An aspartate sits on a strand near the start of the target, a STAS/SEC14 domain-containing protein from Sphingomonas, placing a negative charge among largely nonpolar neighbors. The binder facing it is a 121-residue nanobody. Nothing here is measured in a lab: the structures and the effect of every change are computed predictions.

Target sequence: MTLIPIADDPAFAAGIDPATRRLDFALFGHWDLPTVTRFETAIRATVARLPSLGIRPGDQVALFDTTRFTVQSPDVLAALGRIASDPRVTSRRIALVLASALLRMQAKRAMPHLAFFDSRDAALGWLAGNEPPPA

Starting nanobody: QVQLQESGGGLVQAGGSLRLSCAASGRSISEFGMGWFRQAPGKEREFVAAISWIEGSTNYADSVKGRFTISRDNAKNTVYLQMNSLKPEDTAVYYCAAREFGTRPGEYDYWGQGTQVTVSS

Structure prediction before any mutation:
Amino acid sequence: MTLIPIADDPAFAAGIDPATRRLDFALFGHWDLPTVTRFETAIRATVARLPSLGIRPGDQVALFDTTRFTVQSPDVLAALGRIASDPRVTSRRIALVLASALLRMQAKRAMPHLAFFDSRDAALGWLAGNEPPPA
Amino acid sequence: QVQLQESGGGLVQAGGSLRLSCAASGRSISEFGMGWFRQAPGKEREFVAAISWIEGSTNYADSVKGRFTISRDNAKNTVYLQMNSLKPEDTAVYYCAAREFGTRPGEYDYWGQGTQVTVSS
């Protein structure tokens, strides 16, 4: 086992794979703003664990599995966009795995600097630095 | 793949106690959220107890609160269900289950074969 669990919330899970210096998140369902607040707390806790694992904050990569995440309200997307741009929690590369064309459109508008993938395998390959960013 | 094998079931008088064990092989239980479910004949399987991979996070069905305790021992790769003050309505096959990181809470990916618990009056 290589994944270190950080959070197990009804709306999301968070963990660290120290072998690949990767943060893993899985997002579920339809969120409200209190849920975004709990998620931000979990991200901060995840990043805060990095030094104890020998990982300089910012050197890590991040994978967000949003395949079970539904269409979100504008308020939630704006709040998530602010988190995605926060230098205190940012990662060297950030990949989203999505199943919904509509969610993909929302995410691209709110967080255009992230990389978007249809599969976990493609995302993991890109996070390892093996492929160029998607066009 | 993780394989789960329950043990410790049996016949016990009402008011008695049993401890169920769920031994895992193939992967470490530290990778999973773990749970216990039960099914009486002719009834749907129902939730009994869960323990998150996050330390100290447990949940119980109302019908077993205060009587049952779920715990895990990562070194032995085993999950336990301590059942006290047993009642005839606790009679069922008890199943251990494991949930992957990224599986929705309440959903489980791997299941044991079950162990019978029979509580006589």
């Amino acid at each position: 086992m290589t994944l270190i669990p950080i959070a197990d919330d009804p709306a999301f899970a968070a963990g660290i794979d120290p072998a690949t210096r990767r943060l893993d998140f899985a997002l579920f369902g339809h969120w409200d703003l209190p849920t975004v607040t709990r998620f931000e707390t979990a991200i901060r806790a995840t990043v805060a664990r990095l030094p104890s694992l020998g990982i300089r904050p910012g050197d890590q990569v991040a994978l967000f599995d949003t395949t079970r995440f539904t269409v979100q309200s504008p308020d939630v997307l704006a709040a998530l966009g602010r988190i995605a741009s926060d230098p205190r929690v940012t990662s060297r590369r950030i990949a989203l795995v999505l199943a919904s064309a509509l969610l993909r459109m929302q995410a691209k508008r709110a967080m255009p600097h992230l990389a978007f993938f249809d599969s976990r395998d493609a995302a993991l390959g890109w996070l390892a630095g093996n492929e160029p960013p998607p066009a | 793949q993780v394989q789960l094998q329950e043990s410790g079931g049996g016949l016990v008088q009402a008011g008695g106690s049993l401890r169920l064990s769920c031994a895992a092989s193939g992967r470490s239980i530290s990778e999973f959220g773990m749970g216990w479910f039960r099914q009486a004949p002719g009834k749907e399987r129902e939730f009994v107890a869960a323990i998150s991979w996050i330390e100290g996070s447990t949940n119980y069905a109302d019908s077993v609160k205060g009587r049952f305790t779920i715990s895990r021992d990562n070194a032995k790769n085993t999950v336990y269900l301590q059942m006290n003050s047993l009642k005839p309505e606790d009679t069922a096959v008890y199943y251990c289950a494991a949930r992957e990181f990224g599986t929705r809470p309440g959903e489980y990916d791997y299941w044991g074969q079950g162990t019978q618990v029979t509580v006589s009056s």

Numbering runs sequentially along each chain, with no antibody scheme. Substitutions are always in the binder, and each step is compared with the parent sequence, the best design so far.

## Step 1: positions 31 and 102

Q: Binder E31 in CDR1 grazes target M1, and G102 in CDR3 lies lightly against target A26, F28 and R68. Would E to D at position 31, with G to L at position 102, hurt the grip?

A: Yes, predicted binding weakens, and the pair is dropped. The variant has no reliable placement. Leucine may crowd a spot suited to glycine, but neither substitution is tested alone.

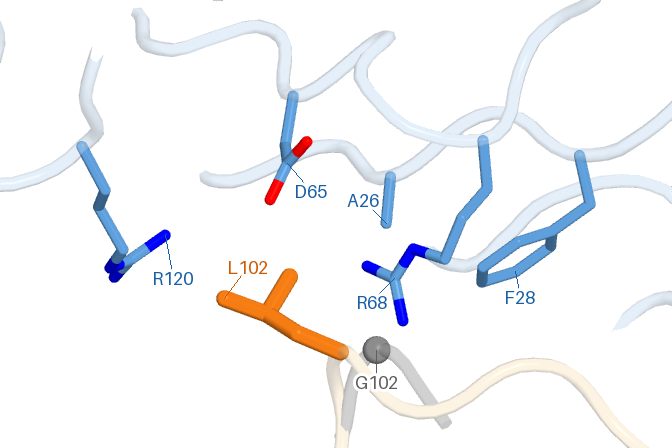
G to L at position 102 near target A26, F28 and R68, with the old side chain gray, the new one orange and target residues blue. Each close-up shows one of several predicted models, with close polar atoms joined by dashes; the text counts only contacts that most of the models share.

## Step 2: position 52

Q: Binder S52 in CDR2 hydrogen-bonds to the target's aspartate, D8. Would you keep S to A at position 52 or drop it?

A: Drop it; predicted binding suffers greatly, and the complex becomes uncertain. Alanine is serine without the hydroxyl, so the bond to D8 probably matters a great deal.

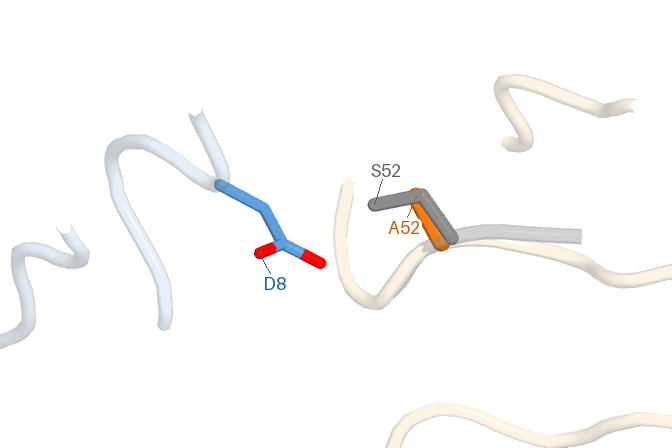
S to A at position 52, beside target D8.

## Step 3: position 30

Q: Binder S30 in CDR1 has no lasting contact with the target. Does S to K at position 30 give the target a stronger partner?

A: No, an about equivalent one in the prediction, so S30 stays. Lysine finds no stable contact either, and its charge probably just faces solvent.

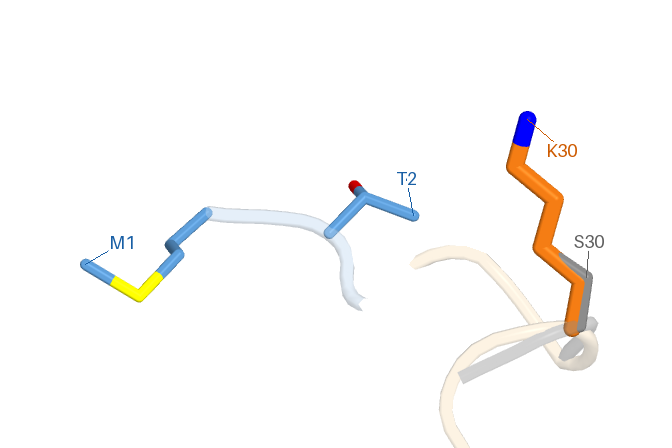
S to K at position 30, with target M1 and T2.

## Step 4: positions 31 and 53

Q: Binder E31 skims target M1, while W53 in CDR2 rests against target P5 and D8. What are E to G at position 31 and W to F at position 53 likely to do to binding?

A: Likely enhance it greatly, and this variant becomes the parent sequence. G31 makes no persistent contact, and F53 keeps to P5 and D8. A smaller ring may fit better, or losing glutamate may help near an acidic site. The contacts don't decide between them, so the credit is shared.

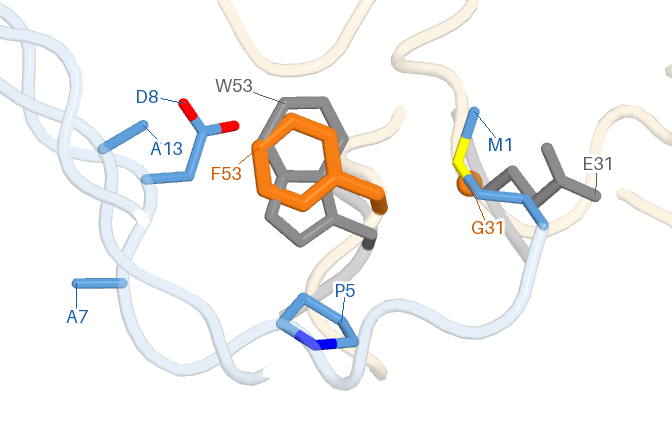
W to F at position 53 and E to G at position 31, with target M1, P5 and D8.

## Step 5: position 52

Q: I need a binder at least as good as the parent sequence, whose S52 hydrogen-bonds to target D8. Does S to D at position 52 clear that bar?

A: No, it is predicted to fall far short, with no dependable binding arrangement. Aspartate, like alanine, lacks the donor hydroxyl, and its negative charge probably repels D8 as well.

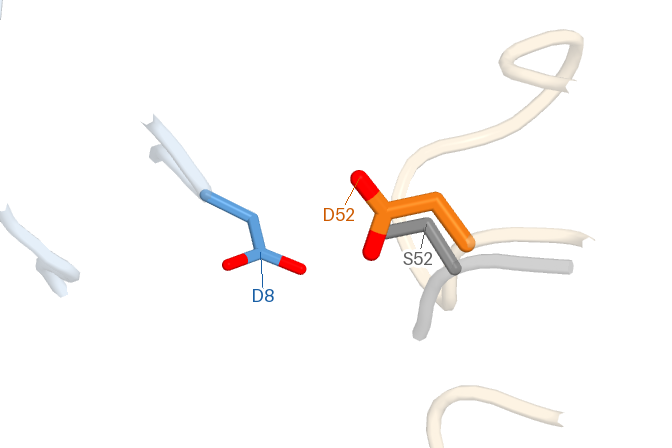
S to D at position 52, beside target D8.

## Step 6: position 31

Q: Binder G31 has no regular partner on the target. How does G to V at position 31 compare with the parent sequence in affinity?

A: It outperforms the parent in predicted affinity and replaces it, so V31 and F53 go forward. Valine now sits against target L3. A small branched hydrocarbon meeting a leucine plausibly buries nonpolar surface that glycine cannot reach.

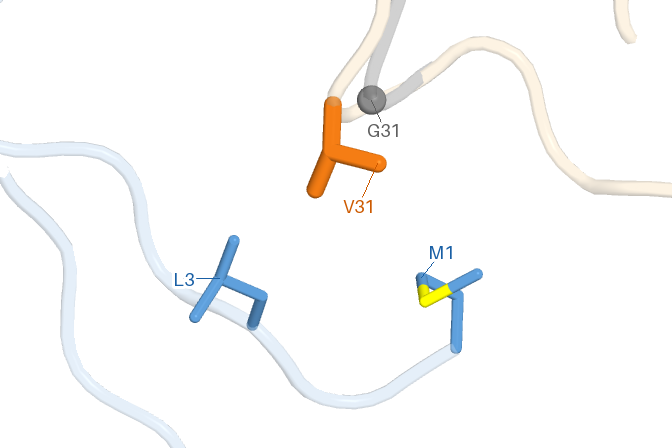
G to V at position 31, with target M1 and L3.

## Step 7: position 104

Q: Binder R104 in CDR3 leans on target F28. Would R to Q at position 104 loosen the binder's hold?

A: No, predicted binding holds about steady, and the parent keeps R104. Glutamine also lies against F28, suggesting that this contact needs a side chain's length more than its positive charge.

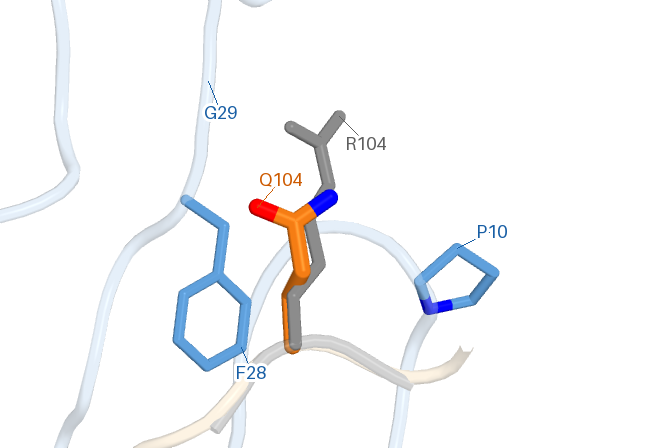
R to Q at position 104, with target P10, F28 and G29.

## Step 8: positions 54 and 101

Q: Binder I54 in CDR2 lies along target P5, I6, A7 and D8, and F101 in CDR3 nestles among target L3, A13, A14, G15 and D24. Would you keep I to Y at position 54 with F to M at position 101?

A: Drop them; modelled binding suffers badly, and the nanobody's position is left in doubt. Tyrosine may be too bulky against the strand, and flexible methionine may replace a flat ring poorly. Either or both could be responsible.

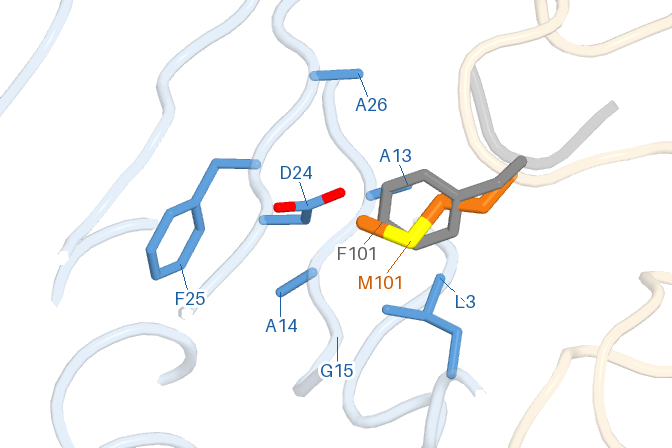
F to M at position 101, among target L3, A13, A14, G15 and D24.

## Step 9: position 99

Q: Binder R99 in CDR3 forms a salt bridge with target D8. Does R to Y at position 99 make a stronger partner?

A: No, a far weaker one is predicted, without a trustworthy complex. Uncharged tyrosine cannot form a salt bridge. Together with the results at position 52, this suggests D8 needs both a positive partner and a hydroxyl.

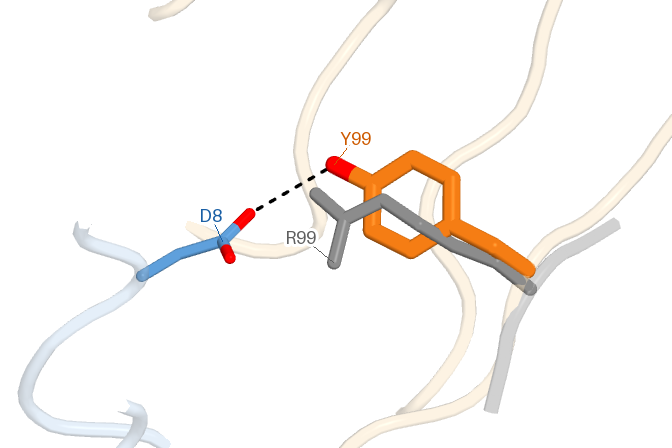
R to Y at position 99, beside target D8.

## Step 10: positions 103 and 104

Q: Binder T103 in CDR3 brushes target F28 and R68, and R104 rests on F28. What should we expect from T to E at position 103 with R to V at position 104?

A: Expect much diminished binding; the parent stands. E103 gains a salt bridge with R68, and V104 contacts F28 and R68, but the nanobody shifts on the target. That shift may cost more than the new contacts repay, though neither substitution can be singled out. An added salt bridge does not guarantee a better interface.

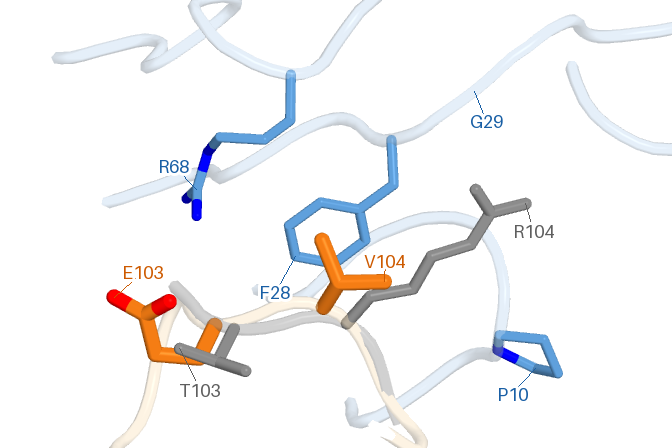
R to V at position 104 and T to E at position 103, with target F28 and R68.

## Step 11: positions 103 and 104

Q: Again binder T103 grazes target F28 and R68, with R104 against F28. Does T to S at position 103 with R to Q at position 104 at least match the parent sequence?

A: No, it falls short in the prediction and is set aside. Q104 still meets F28, while S103 skims F28 and no longer reaches R68. Since Q104 alone changes little in step 7, serine is the likelier cause. Threonine's methyl group may help fill the space or shape the loop.

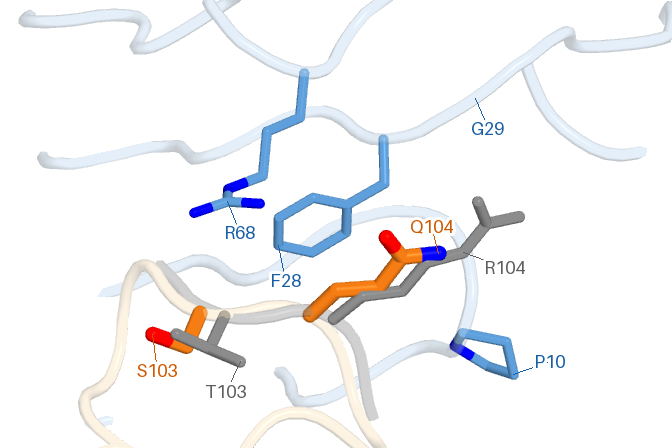
R to Q at position 104 and T to S at position 103, with target F28 and R68.

## Step 12: position 53

Q: Binder F53 covers target P5 and D8. How does the affinity with F to L at position 53 compare?

A: Its computed affinity falls far below the parent's, and no convincing placement emerges. Leucine is nonpolar too, so hydrophobicity alone seems insufficient. Aromatic rings often stack well on proline, which could explain why both tryptophan and phenylalanine settle against P5.

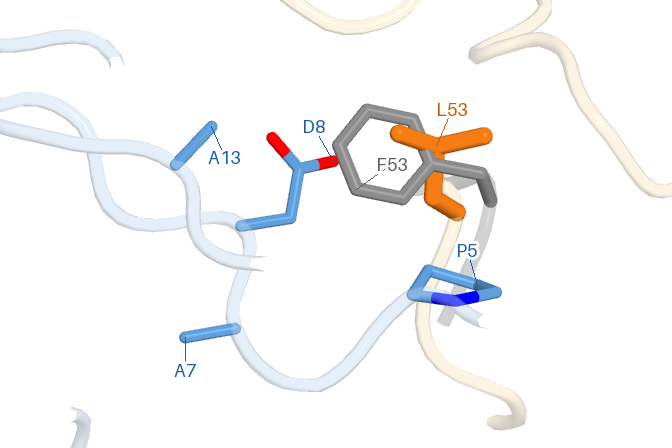
F to L at position 53, with target P5 and D8.

## Step 13: position 101

Q: Binder F101 fills the patch formed by target L3, A13, A14, G15 and D24. Would F to L at position 101 hurt the grip?

A: Yes, predicted binding weakens sharply, leaving the complex ill defined, and F101 stays. Small alanine and glycine residues probably offer a surface that a broad ring covers better than leucine. The methionine variant in step 8 fits this reading, although it also changes position 54.

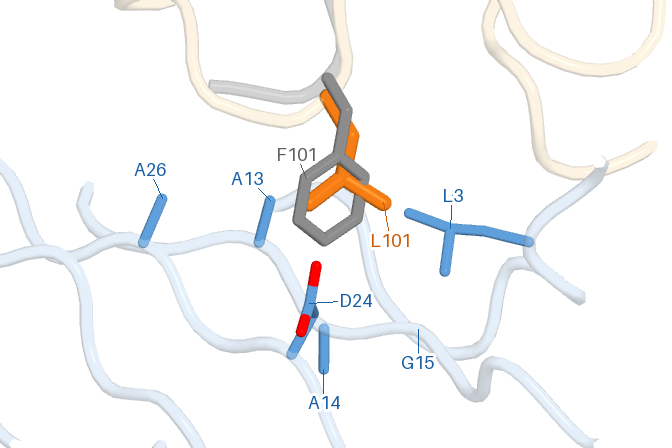
F to L at position 101, among target L3, A13, A14, G15 and D24.

## Step 14: positions 103 and 105

Q: Binder T103 lightly meets target F28 and R68, while P105 in CDR3 presses against target P10 and F28. Keep or drop T to I at position 103 with P to A at position 105?

A: Drop them; predicted binding suffers heavily. I103 retains the light contacts, but A105 leaves F28 and only skims target D8 and P10. Binder R104 gains a hydrogen bond to the backbone of P10, while the backbone of binder G102 loses one to R68. Removing proline's rigid ring may rearrange the loop, though isoleucine could contribute too.

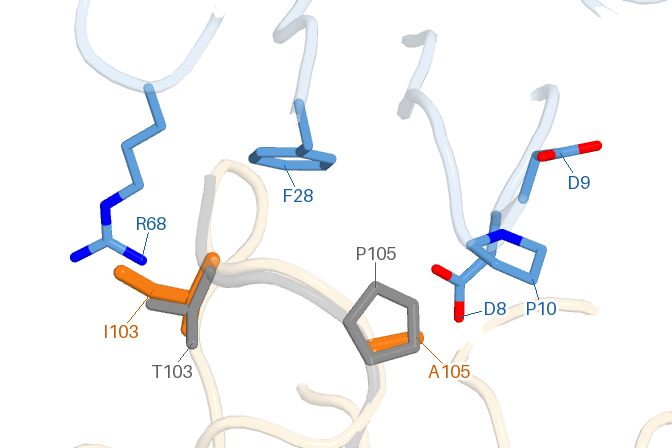
P to A at position 105 and T to I at position 103, with target D8, P10, F28 and R68.

## Step 15: position 53

Q: Binder F53 lies over target P5 and D8. Does F to E at position 53 offer the target a stronger partner?

A: No, a much weaker one in the model, with no credible docking. As with leucine, the ring is gone, and glutamate also brings a negative charge that probably repels D8.

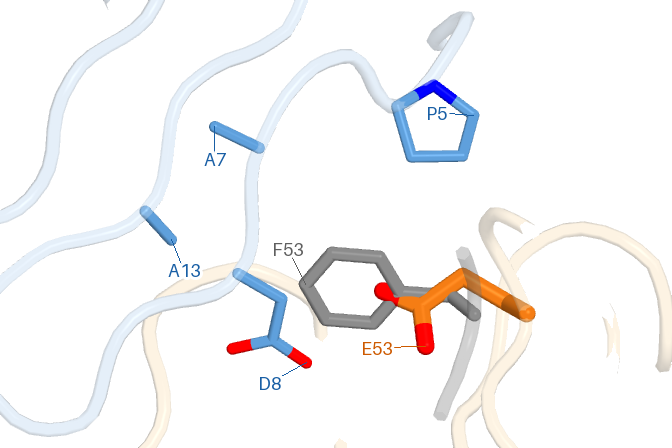
F to E at position 53, with target P5 and D8.

## Step 16: positions 101 and 103

Q: Binder F101 contacts target L3, A13, A14, G15 and D24, and T103 brushes F28 and R68. What is F to L at position 101 with T to G at position 103 likely to do?

A: Likely diminish binding greatly, so the parent remains. The variant cannot be placed with assurance. L101 alone causes a large loss in step 13, so glycine offers no apparent rescue, and its own effect is unknown.

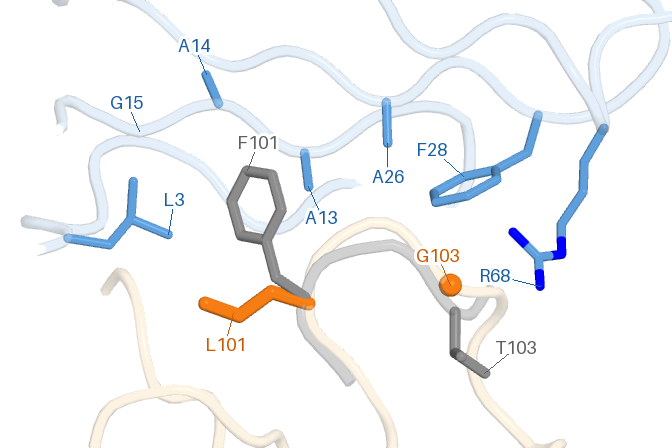
F to L at position 101 and T to G at position 103, laid onto the earlier design's pose, with target L3, A13, A14, G15, F28 and R68.

## What the target wants

The best design comes from step 6 and differs from the start by E to V at position 31 and W to F at position 53. Its predicted binding is far better than the start's, though its modelled interface is only moderately confident.

Final nanobody: QVQLQESGGGLVQAGGSLRLSCAASGRSISVFGMGWFRQAPGKEREFVAAISFIEGSTNYADSVKGRFTISRDNAKNTVYLQMNSLKPEDTAVYYCAAREFGTRPGEYDYWGQGTQVTVSS

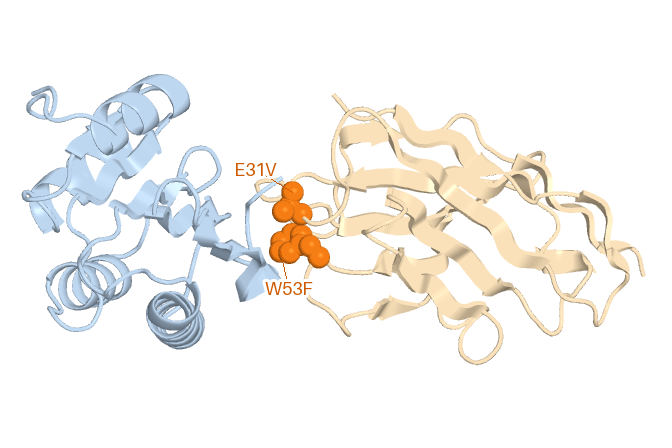
The whole final complex, with the target pale blue, the binder pale orange and the side chains that differ from the start as orange spheres.

The predictions favor surrounding target D8 with a hydroxyl from binder S52 and a positive charge from binder R99. They favor aromatic rings at binder position 53, against target P5, and position 101, over target A13 to G15, plus a small hydrophobic side chain at position 31 for target L3.

Binder I54 along the target strand, G102 by target R68, and T103 and P105 near target F28 look worth keeping, although each is changed only in combination. Position 30 tolerates lysine and position 104 glutamine, without predicted gain.

The predictions argue against acidic residues facing D8, removing its polar partners, and trading either ring for an aliphatic side chain.